User: The target is a DUF2190 domain-containing protein, and the binder is a nanobody of 120 residues.

Target sequence: MTDISITSTSVVGDGSGKRSFGTAGEAITAGQAVYLDAAVNKWKLADSDSVVAGANKAGGIALNGAALNQPVVVQVEGDLTINAVLTKGSAYYLSETPGGIQPVADLTSGENVCQLGIAKSTSVLAVRIVAPGVAV

Starting nanobody: QWQLVESGGGLVQAGGSLRLSCTASGFTFSLYPMAWYRQTAGNEREWVAFILKDGIAGYAKSVKGRFTISRDNAKNTVYLQMNSLKPEDTAVYYCATPDDEGEVFDFTHWGQGTPVTVSS

Predicted complex (target, then binder):
Amino acid sequence: MTDISITSTSVVGDGSGKRSFGTAGEAITAGQAVYLDAAVNKWKLADSDSVVAGANKAGGIALNGAALNQPVVVQVEGDLTINAVLTKGSAYYLSETPGGIQPVADLTSGENVCQLGIAKSTSVLAVRIVAPGVAV
Amino acid sequence: QWQLVESGGGLVQAGGSLRLSCTASGFTFSLYPMAWYRQTAGNEREWVAFILKDGIAGYAKSVKGRFTISRDNAKNTVYLQMNSLKPEDTAVYYCATPDDEGEVFDFTHWGQGTPVTVSS
């Protein structure tokens, strides 16, 4: 697995983008892909090969770290600035590692396809989540 | 030494409004997220609203659409405008900030709290 290595202190959201807010259902760090667990109404780490209902489709990417039961801000759509780990023009996907983000080449059998966005530069991911309901 | 001082609590009828203020000192207020928590007897504190340093705000589901958090960095003050108050909003309200400048929301600095009572 070759998830991108996000430095959580570098994560900056987009003030004009779409955001969601809520309560962390587990420890989250900035830059992790998260889903909303509707049963408890809390955000948890998304995981492309999870069998937990809803967990294999991200709802967004966390903009802040949050301990259990603390508030978290989630970028649902818009530009996410991170450390320079992206390849411009490449698509990025939910990883099988909880909260992880990976390039398209690293998708493997059994993973649900959840595209998180396309890199505008080496440091900016244009977040737009597309989860067509198919596995690799 | 970090200090947070809440004010504006009191007794109000259901359907009424109240505005809480929290004045901060001892740290660079403009660099930190701020939150309002509330606590009812026998329960843990729960967050109700928070605001990032850039003014982006978030709300707990129970208060969204009724409460508004805002900040004035020139006055080192965060506010909570509480409208359409319900008896279940009765609590001690606390202003809080984390040690970390928004890296991890683990709120460790608190004011003394300001009691709010909403009568039916």

Where do they meet?

Reply: The site centres on the target's strand residues R19 to T23 and N69 to V73, plus loop residues N64 and G65. Numbering is sequential along each chain, with no antibody scheme. Every structure and outcome here comes from computation, and none is measured.

In the starting binder, framework residues Y37 and W47 hydrogen-bond to target Q70 and T23, respectively. CDR2 rests against target R19, P71 and V73, while CDR3 runs along target N64 to A67 and reaches P71. Each trial edits the best design so far, called the reference.

User: Is F50D with F105W a gain-of-affinity pair?

Reply: No, it reduces predicted affinity. In the reference, binder F50 in CDR2 covers target P71 and V73, and binder F105 in CDR3 lies against target N64, A66 and P71. The variant has no reliable placement. Aspartate on a nonpolar patch may be costly, and tryptophan may be too bulky, but the two effects cannot be separated.

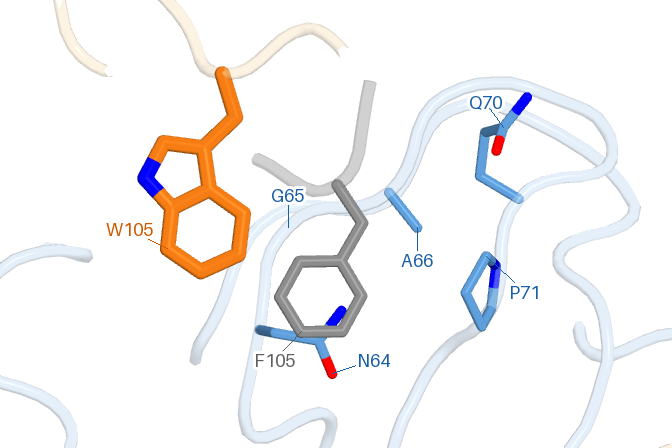
F105W, overlaid on the reference pose, with the old side chain gray, the new one orange, and target N64, G65, A66, Q70 and P71 blue. Only one of the repeated predictions is pictured each time, with dashes for its possible hydrogen bonds; only those that persist from model to model count as bonds in the text.

User: Evaluate the effect of A57V with E103Q on affinity.

Reply: Predicted affinity decreases. Binder A57 in CDR2 only grazes target F21, and binder E103 in CDR3 shares a backbone hydrogen bond with target G65. Glutamine could keep that bond, so the lost charge or valine's branching may matter, but the modelled complex is too uncertain to tell.

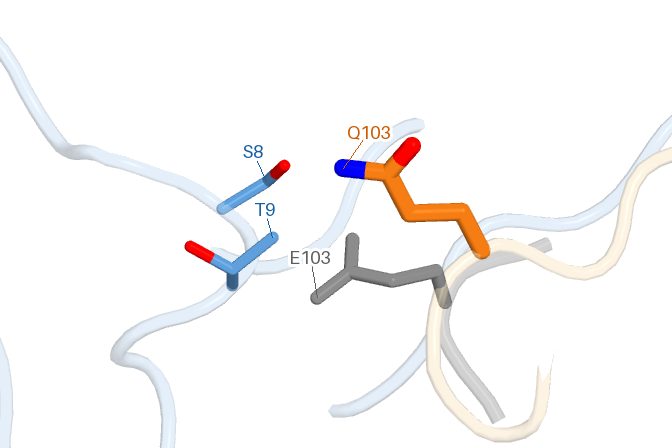
E103Q, overlaid on the reference pose, near target S8 and T9.

User: Does G58L with V104S reduce the binder's affinity?

Reply: Yes, computed affinity decreases, and no dependable pose emerges. In the reference, binder G58 in CDR2 brushes target F21, and binder V104 in CDR3 leans on target G65. Leucine adds bulk where there is no side chain, while serine gives up nonpolar surface. Either could be responsible.

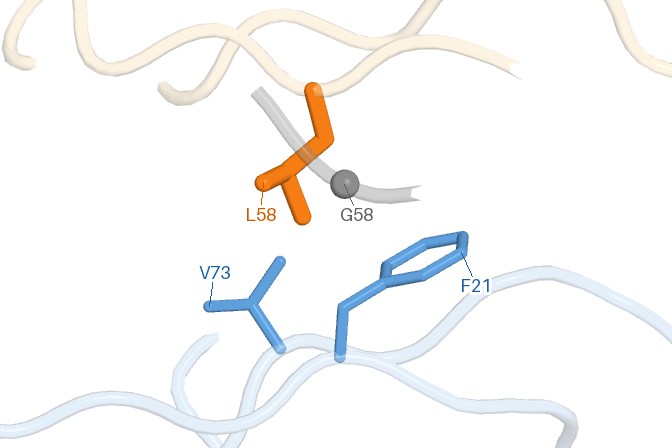
G58L with target F21 and V73.

User: Is G58L with E103L a gain-of-affinity pair?

Reply: No, modelled affinity falls, and the binder's position becomes uncertain. Leucine at 103 removes a charge from the residue whose backbone pairs with target G65. Both trials containing G58L lose, which suggests little room beside target F21, although neither tests that edit alone.

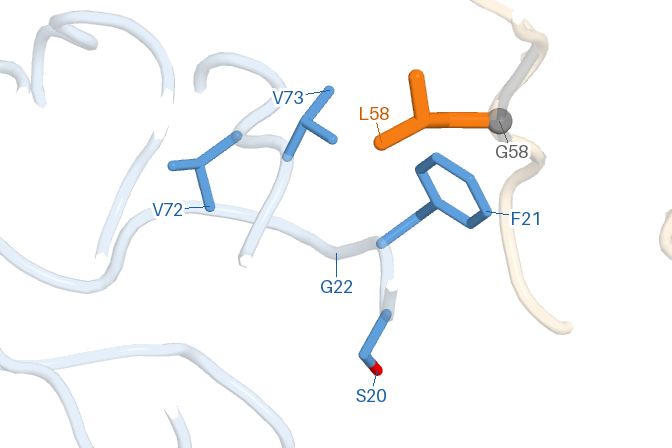
G58L, overlaid on the reference pose, beside target S20, F21, G22 and V73.

User: What effect does I56K have on affinity?

Reply: Affinity is predicted to decrease. Binder I56 in CDR2 lies against target R19, and with lysine there the binder finds no convincing pose. A likely reason is that a nonpolar contact gives way to a positive charge next to a positive arginine.

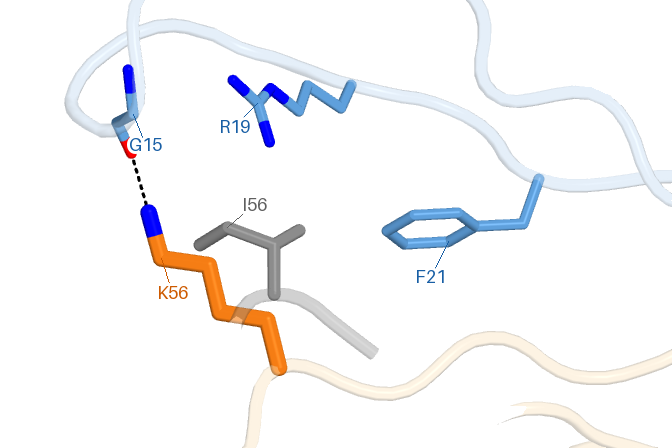
I56K with target G15, R19 and F21.

User: Does L52V with I56E reduce affinity?

Reply: Yes, predicted affinity drops, leaving no trustworthy contacts to inspect. Binder L52 in CDR2 has no lasting target contact in the reference. Glutamate at 56 could in principle pair with target R19, yet variants with either charge lose. Position 56 may need nonpolar surface, though L52V could contribute here.

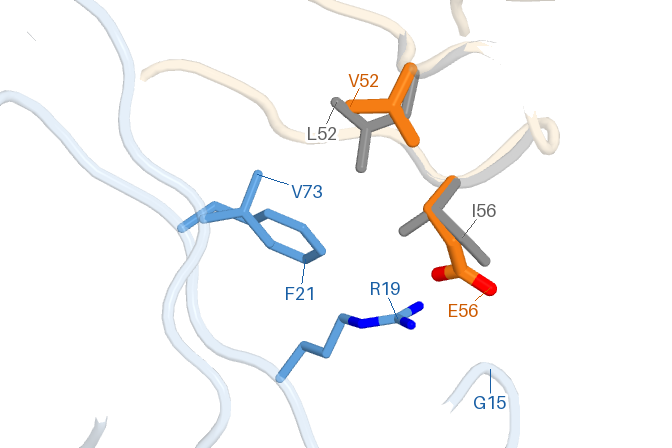
I56E and L52V, overlaid on the reference pose, with target G15, R19, F21 and V73.

User: Does F105S with D106H bring a gain in affinity?

Reply: No, it lowers computed affinity, and the pose is unresolved. Serine removes the binder ring that covers target N64, A66 and P71, while histidine replaces the aspartate resting on target A67. Lost packing is a plausible cause, but neither edit is isolated.

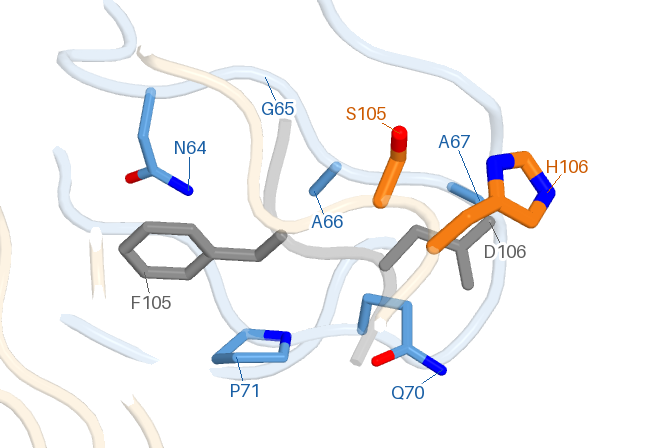
F105S and D106H with target N64 to A67, Q70 and P71.

User: Evaluate the effect of A57P with F105M.

Reply: Predicted affinity increases, and both edits enter the reference. Binder M105 keeps the contacts with target N64 and P71 and the backbone hydrogen bond to G65, though it leaves A66. Binder P57 skims target F21 just as alanine does. Elsewhere, binder W47 gains packing against target Q70, and binder I56 loosens from target R19.

Flexible methionine may fit more easily, or proline may stiffen CDR2 in a useful shape. The credit belongs to the pair.

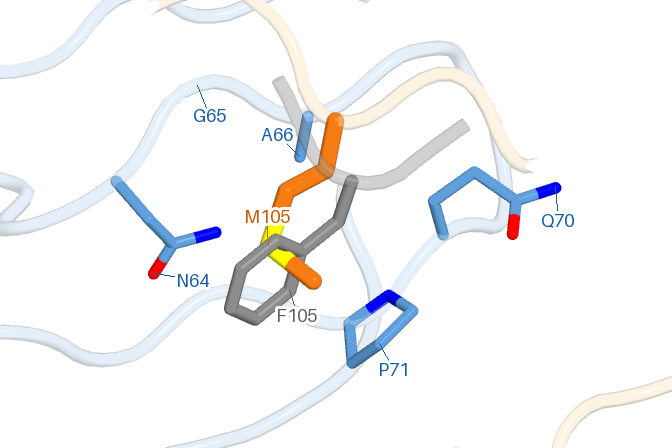
F105M with target N64, G65, A66, Q70 and P71.

User: Does E103Y with V104D reduce affinity?

Reply: Yes, modelled affinity decreases. In this reference, binder E103 hydrogen-bonds to target S8, rests on T9 and pairs with the G65 backbone. Tyrosine trades all that for a glancing contact with target N64. Aspartate at 104 loses valine's light touch on target G65, and binder Y37 stops packing against target Q70. Together the edits appear to loosen CDR3's hold.

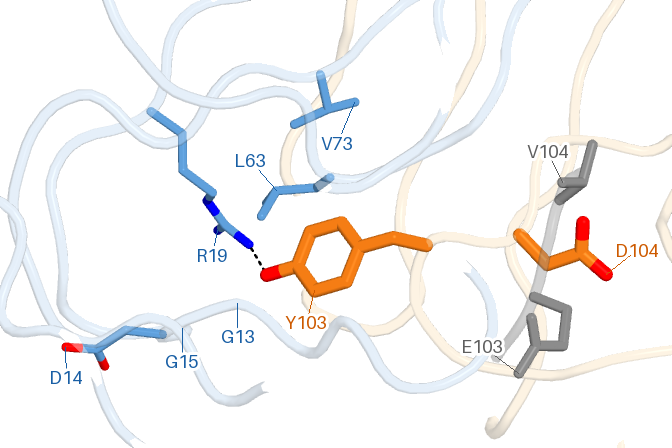
E103Y and V104D, with the old binder overlaid on the new pose, near target G13 to G15, R19, L63 and V73.

User: Is I56F a gain-of-affinity substitution?

Reply: Yes, predicted affinity improves greatly, and F56 joins P57 and M105 in the reference. Binder I56 hardly reaches target R19, whereas phenylalanine lies against target R19, F21 and V73 together. Its broad, flat ring can plausibly stack on the arginine while covering the two nonpolar residues. The gain comes even though binder Y37 loses packing against target Q70.

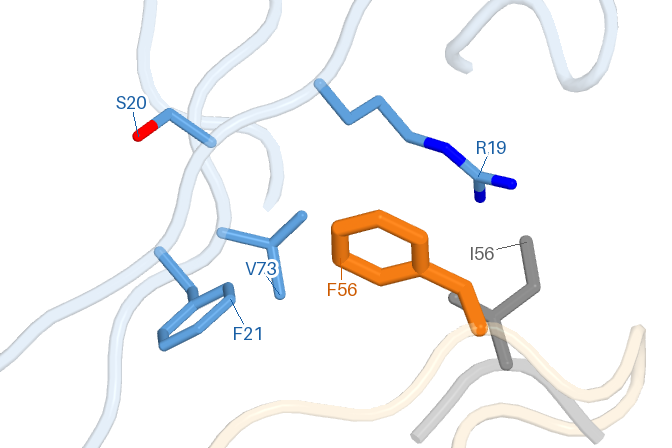
I56F with target R19, S20, F21 and V73.

User: How does L52D with F107H affect affinity?

Reply: Computed affinity decreases sharply, and the binder cannot be placed reliably. In the current reference, binder L52 sits against target V73, and binder F107 in CDR3 grazes target P71. Both edits put polar groups beside nonpolar surface. Burying aspartate against valine seems especially costly, but histidine may share the blame.

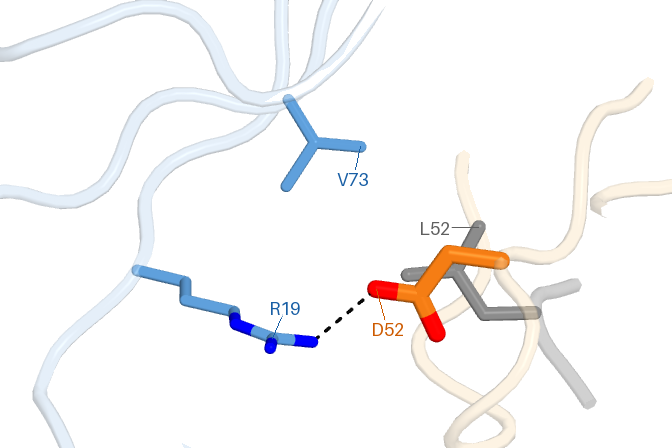
L52D with target R19 and V73.

User: Does P33V with E103K reduce affinity?

Reply: Yes, predicted affinity falls a long way, with no credible pose. Binder P33 in CDR1 has no persistent target contact, and binder E103 now only brushes target N64, so direct contacts do not explain the loss. Altered loop shape or the charge reversal might.

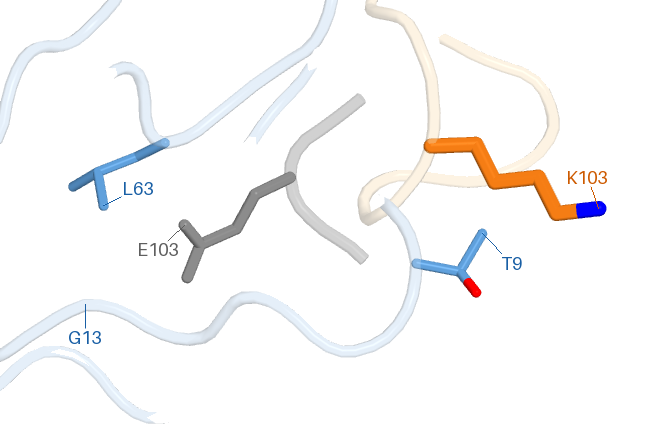
E103K, overlaid on the reference pose, with target T9, G13 and L63.

User: Is F56Y a gain-of-affinity substitution?

Reply: No, predicted affinity is about unchanged, so the reference keeps F56. Tyrosine preserves the packing against target R19, F21 and V73 and adds a hydrogen bond to the R19 backbone. That bond may only repay the cost of taking the hydroxyl out of water, which suggests that the ring does the work.

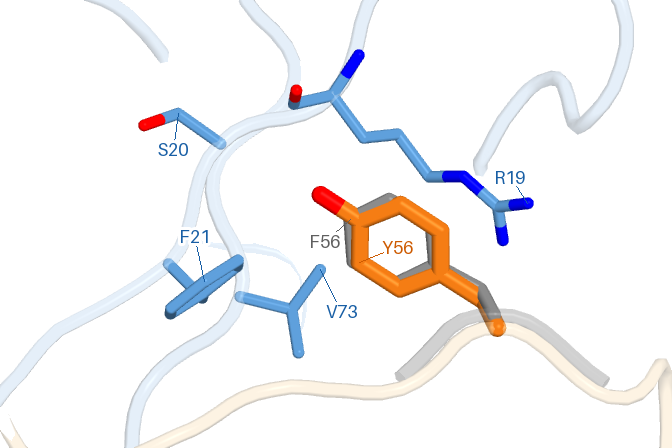
F56Y with target R19, S20, F21 and V73.

User: Evaluate the effect of M105K on affinity.

Reply: Modelled affinity decreases greatly. Binder M105 nestles against target N64 and P71, while lysine just skims target A67. The binder shifts, bringing its F50 onto target N64 and its L52 onto target L63 and N64, and taking its F56 off target F21. Lysine is about as long and flexible as methionine, so its charge is the likely problem.

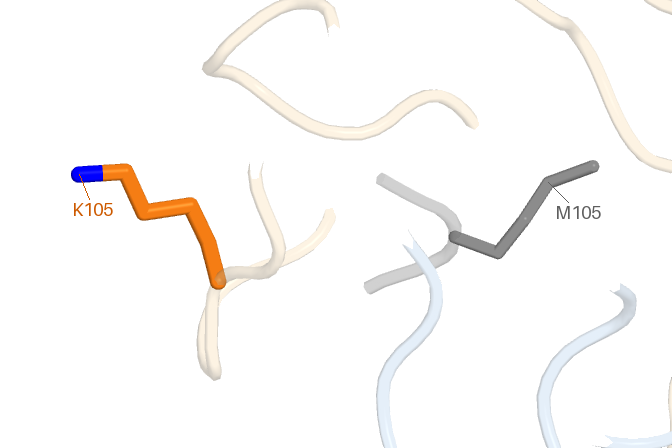
M105K, with the old binder overlaid on the new pose and no target residue close enough to draw.

User: Does D54W with G58V reduce affinity?

Reply: Yes, a large decrease is predicted, and the variant has no well-defined pose. Binder D54 in CDR2 forms a salt bridge with target R19, which tryptophan cannot make. Valine at 58 adds bulk near target F21, as leucine does in earlier trials. Either edit, or both, could explain the loss.

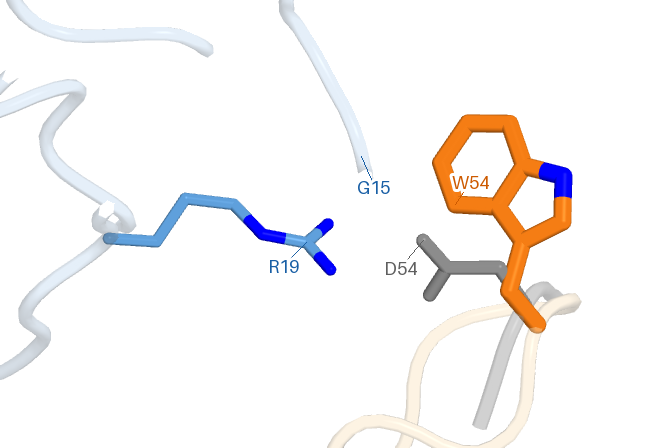
D54W, overlaid on the reference pose, with target G15 and R19.

User: Is F56I with V104I a gain-of-affinity pair?

Reply: No, it greatly reduces predicted affinity. Isoleucine at 56 swaps the ring's packing against target R19, F21 and V73 for a faint touch on F21, and binder M105 leaves target P71. New packing by binder I104, W47 and F107, on target N64, T23 and P71 respectively, does not compensate. Since I56F alone gives a large gain, reversing it probably explains much of this loss.

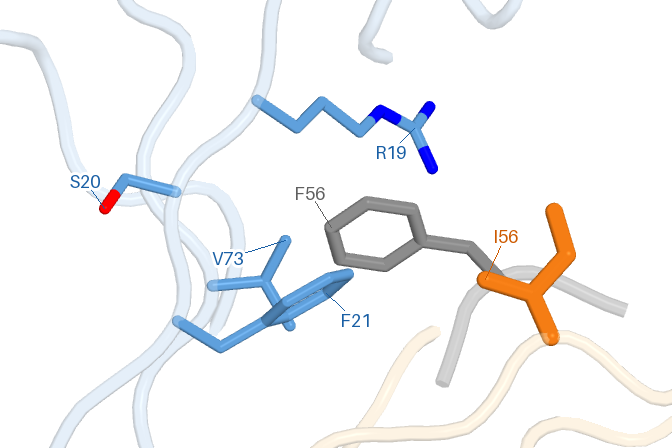
F56I with target R19, S20, F21 and V73.

User: What is the effect of L52Y with E103V?

Reply: Computed affinity decreases steeply. Binder L52 rests on target V73, but tyrosine lies against target L63 instead and hydrogen-bonds to its backbone. Binder residue 103 exchanges a slight contact with target N64 for slight ones with S8 and T29.

The whole pose moves. Binder W47 loses target G22 and its hydrogen bond to T23, settling on target F21, which binder K64 leaves. Binder D100 and V104 pick up target T9 and A27. Tyrosine may be too large for the original fit, though its effect is not isolated.

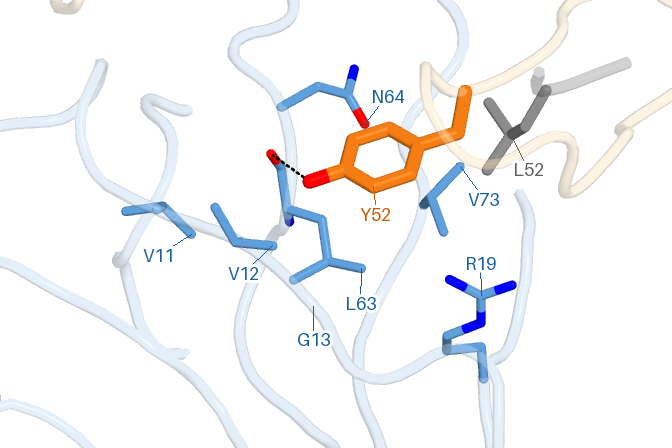
L52Y with target V11 to G13, R19, L63, N64 and V73.

User: Which design is best overall?

Reply: The reference carrying I56F, A57P and F105M. Its predicted affinity is far better than the start's, and its interface is modelled with confidence.

Final sequence: QWQLVESGGGLVQAGGSLRLSCTASGFTFSLYPMAWYRQTAGNEREWVAFILKDGFPGYAKSVKGRFTISRDNAKNTVYLQMNSLKPEDTAVYYCATPDDEGEVMDFTHWGQGTPVTVSS

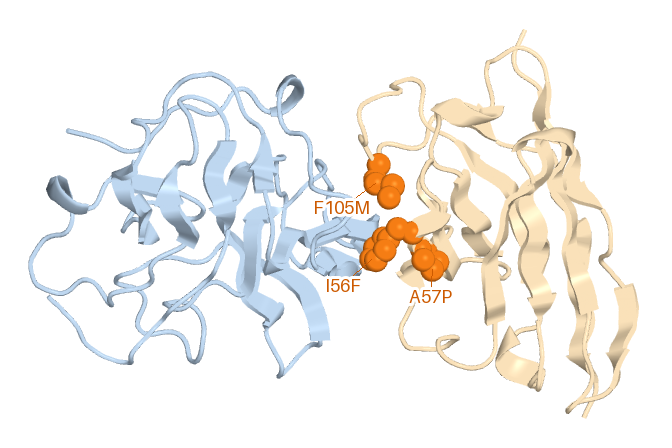
The whole final complex, with the target pale blue, the binder pale orange and the side chains from I56F, A57P and F105M as orange spheres.

User: What does this target want from a binder?

Reply: The predictions favor an aromatic ring at binder position 56, either phenylalanine or tyrosine, spanning target R19, F21 and V73. At binder 105 they favor an uncharged, nonpolar side chain against target N64 and P71, with methionine, accompanied by P57, doing best among those tried.

Around these, the favored design keeps nonpolar F50 over target F21, P71 and V73, L52 against target V73, and acidic D54 paired with target R19. The support for keeping those three comes only from paired edits. The binder's framework also takes part, though no trial tests it: Y37 hydrogen-bonds to target Q70, W47 hydrogen-bonds to target T23 and covers G22, Q70 and P71, and K64 rests on target F21.

The predictions most clearly disfavor lysine at binder 56 or 105, and giving up the ring at 56. Less directly, they argue against aspartate at 50 or 52, extra bulk at 52 or 58, and replacing D54 or E103. They favor keeping the central packing intact over new contacts that displace it.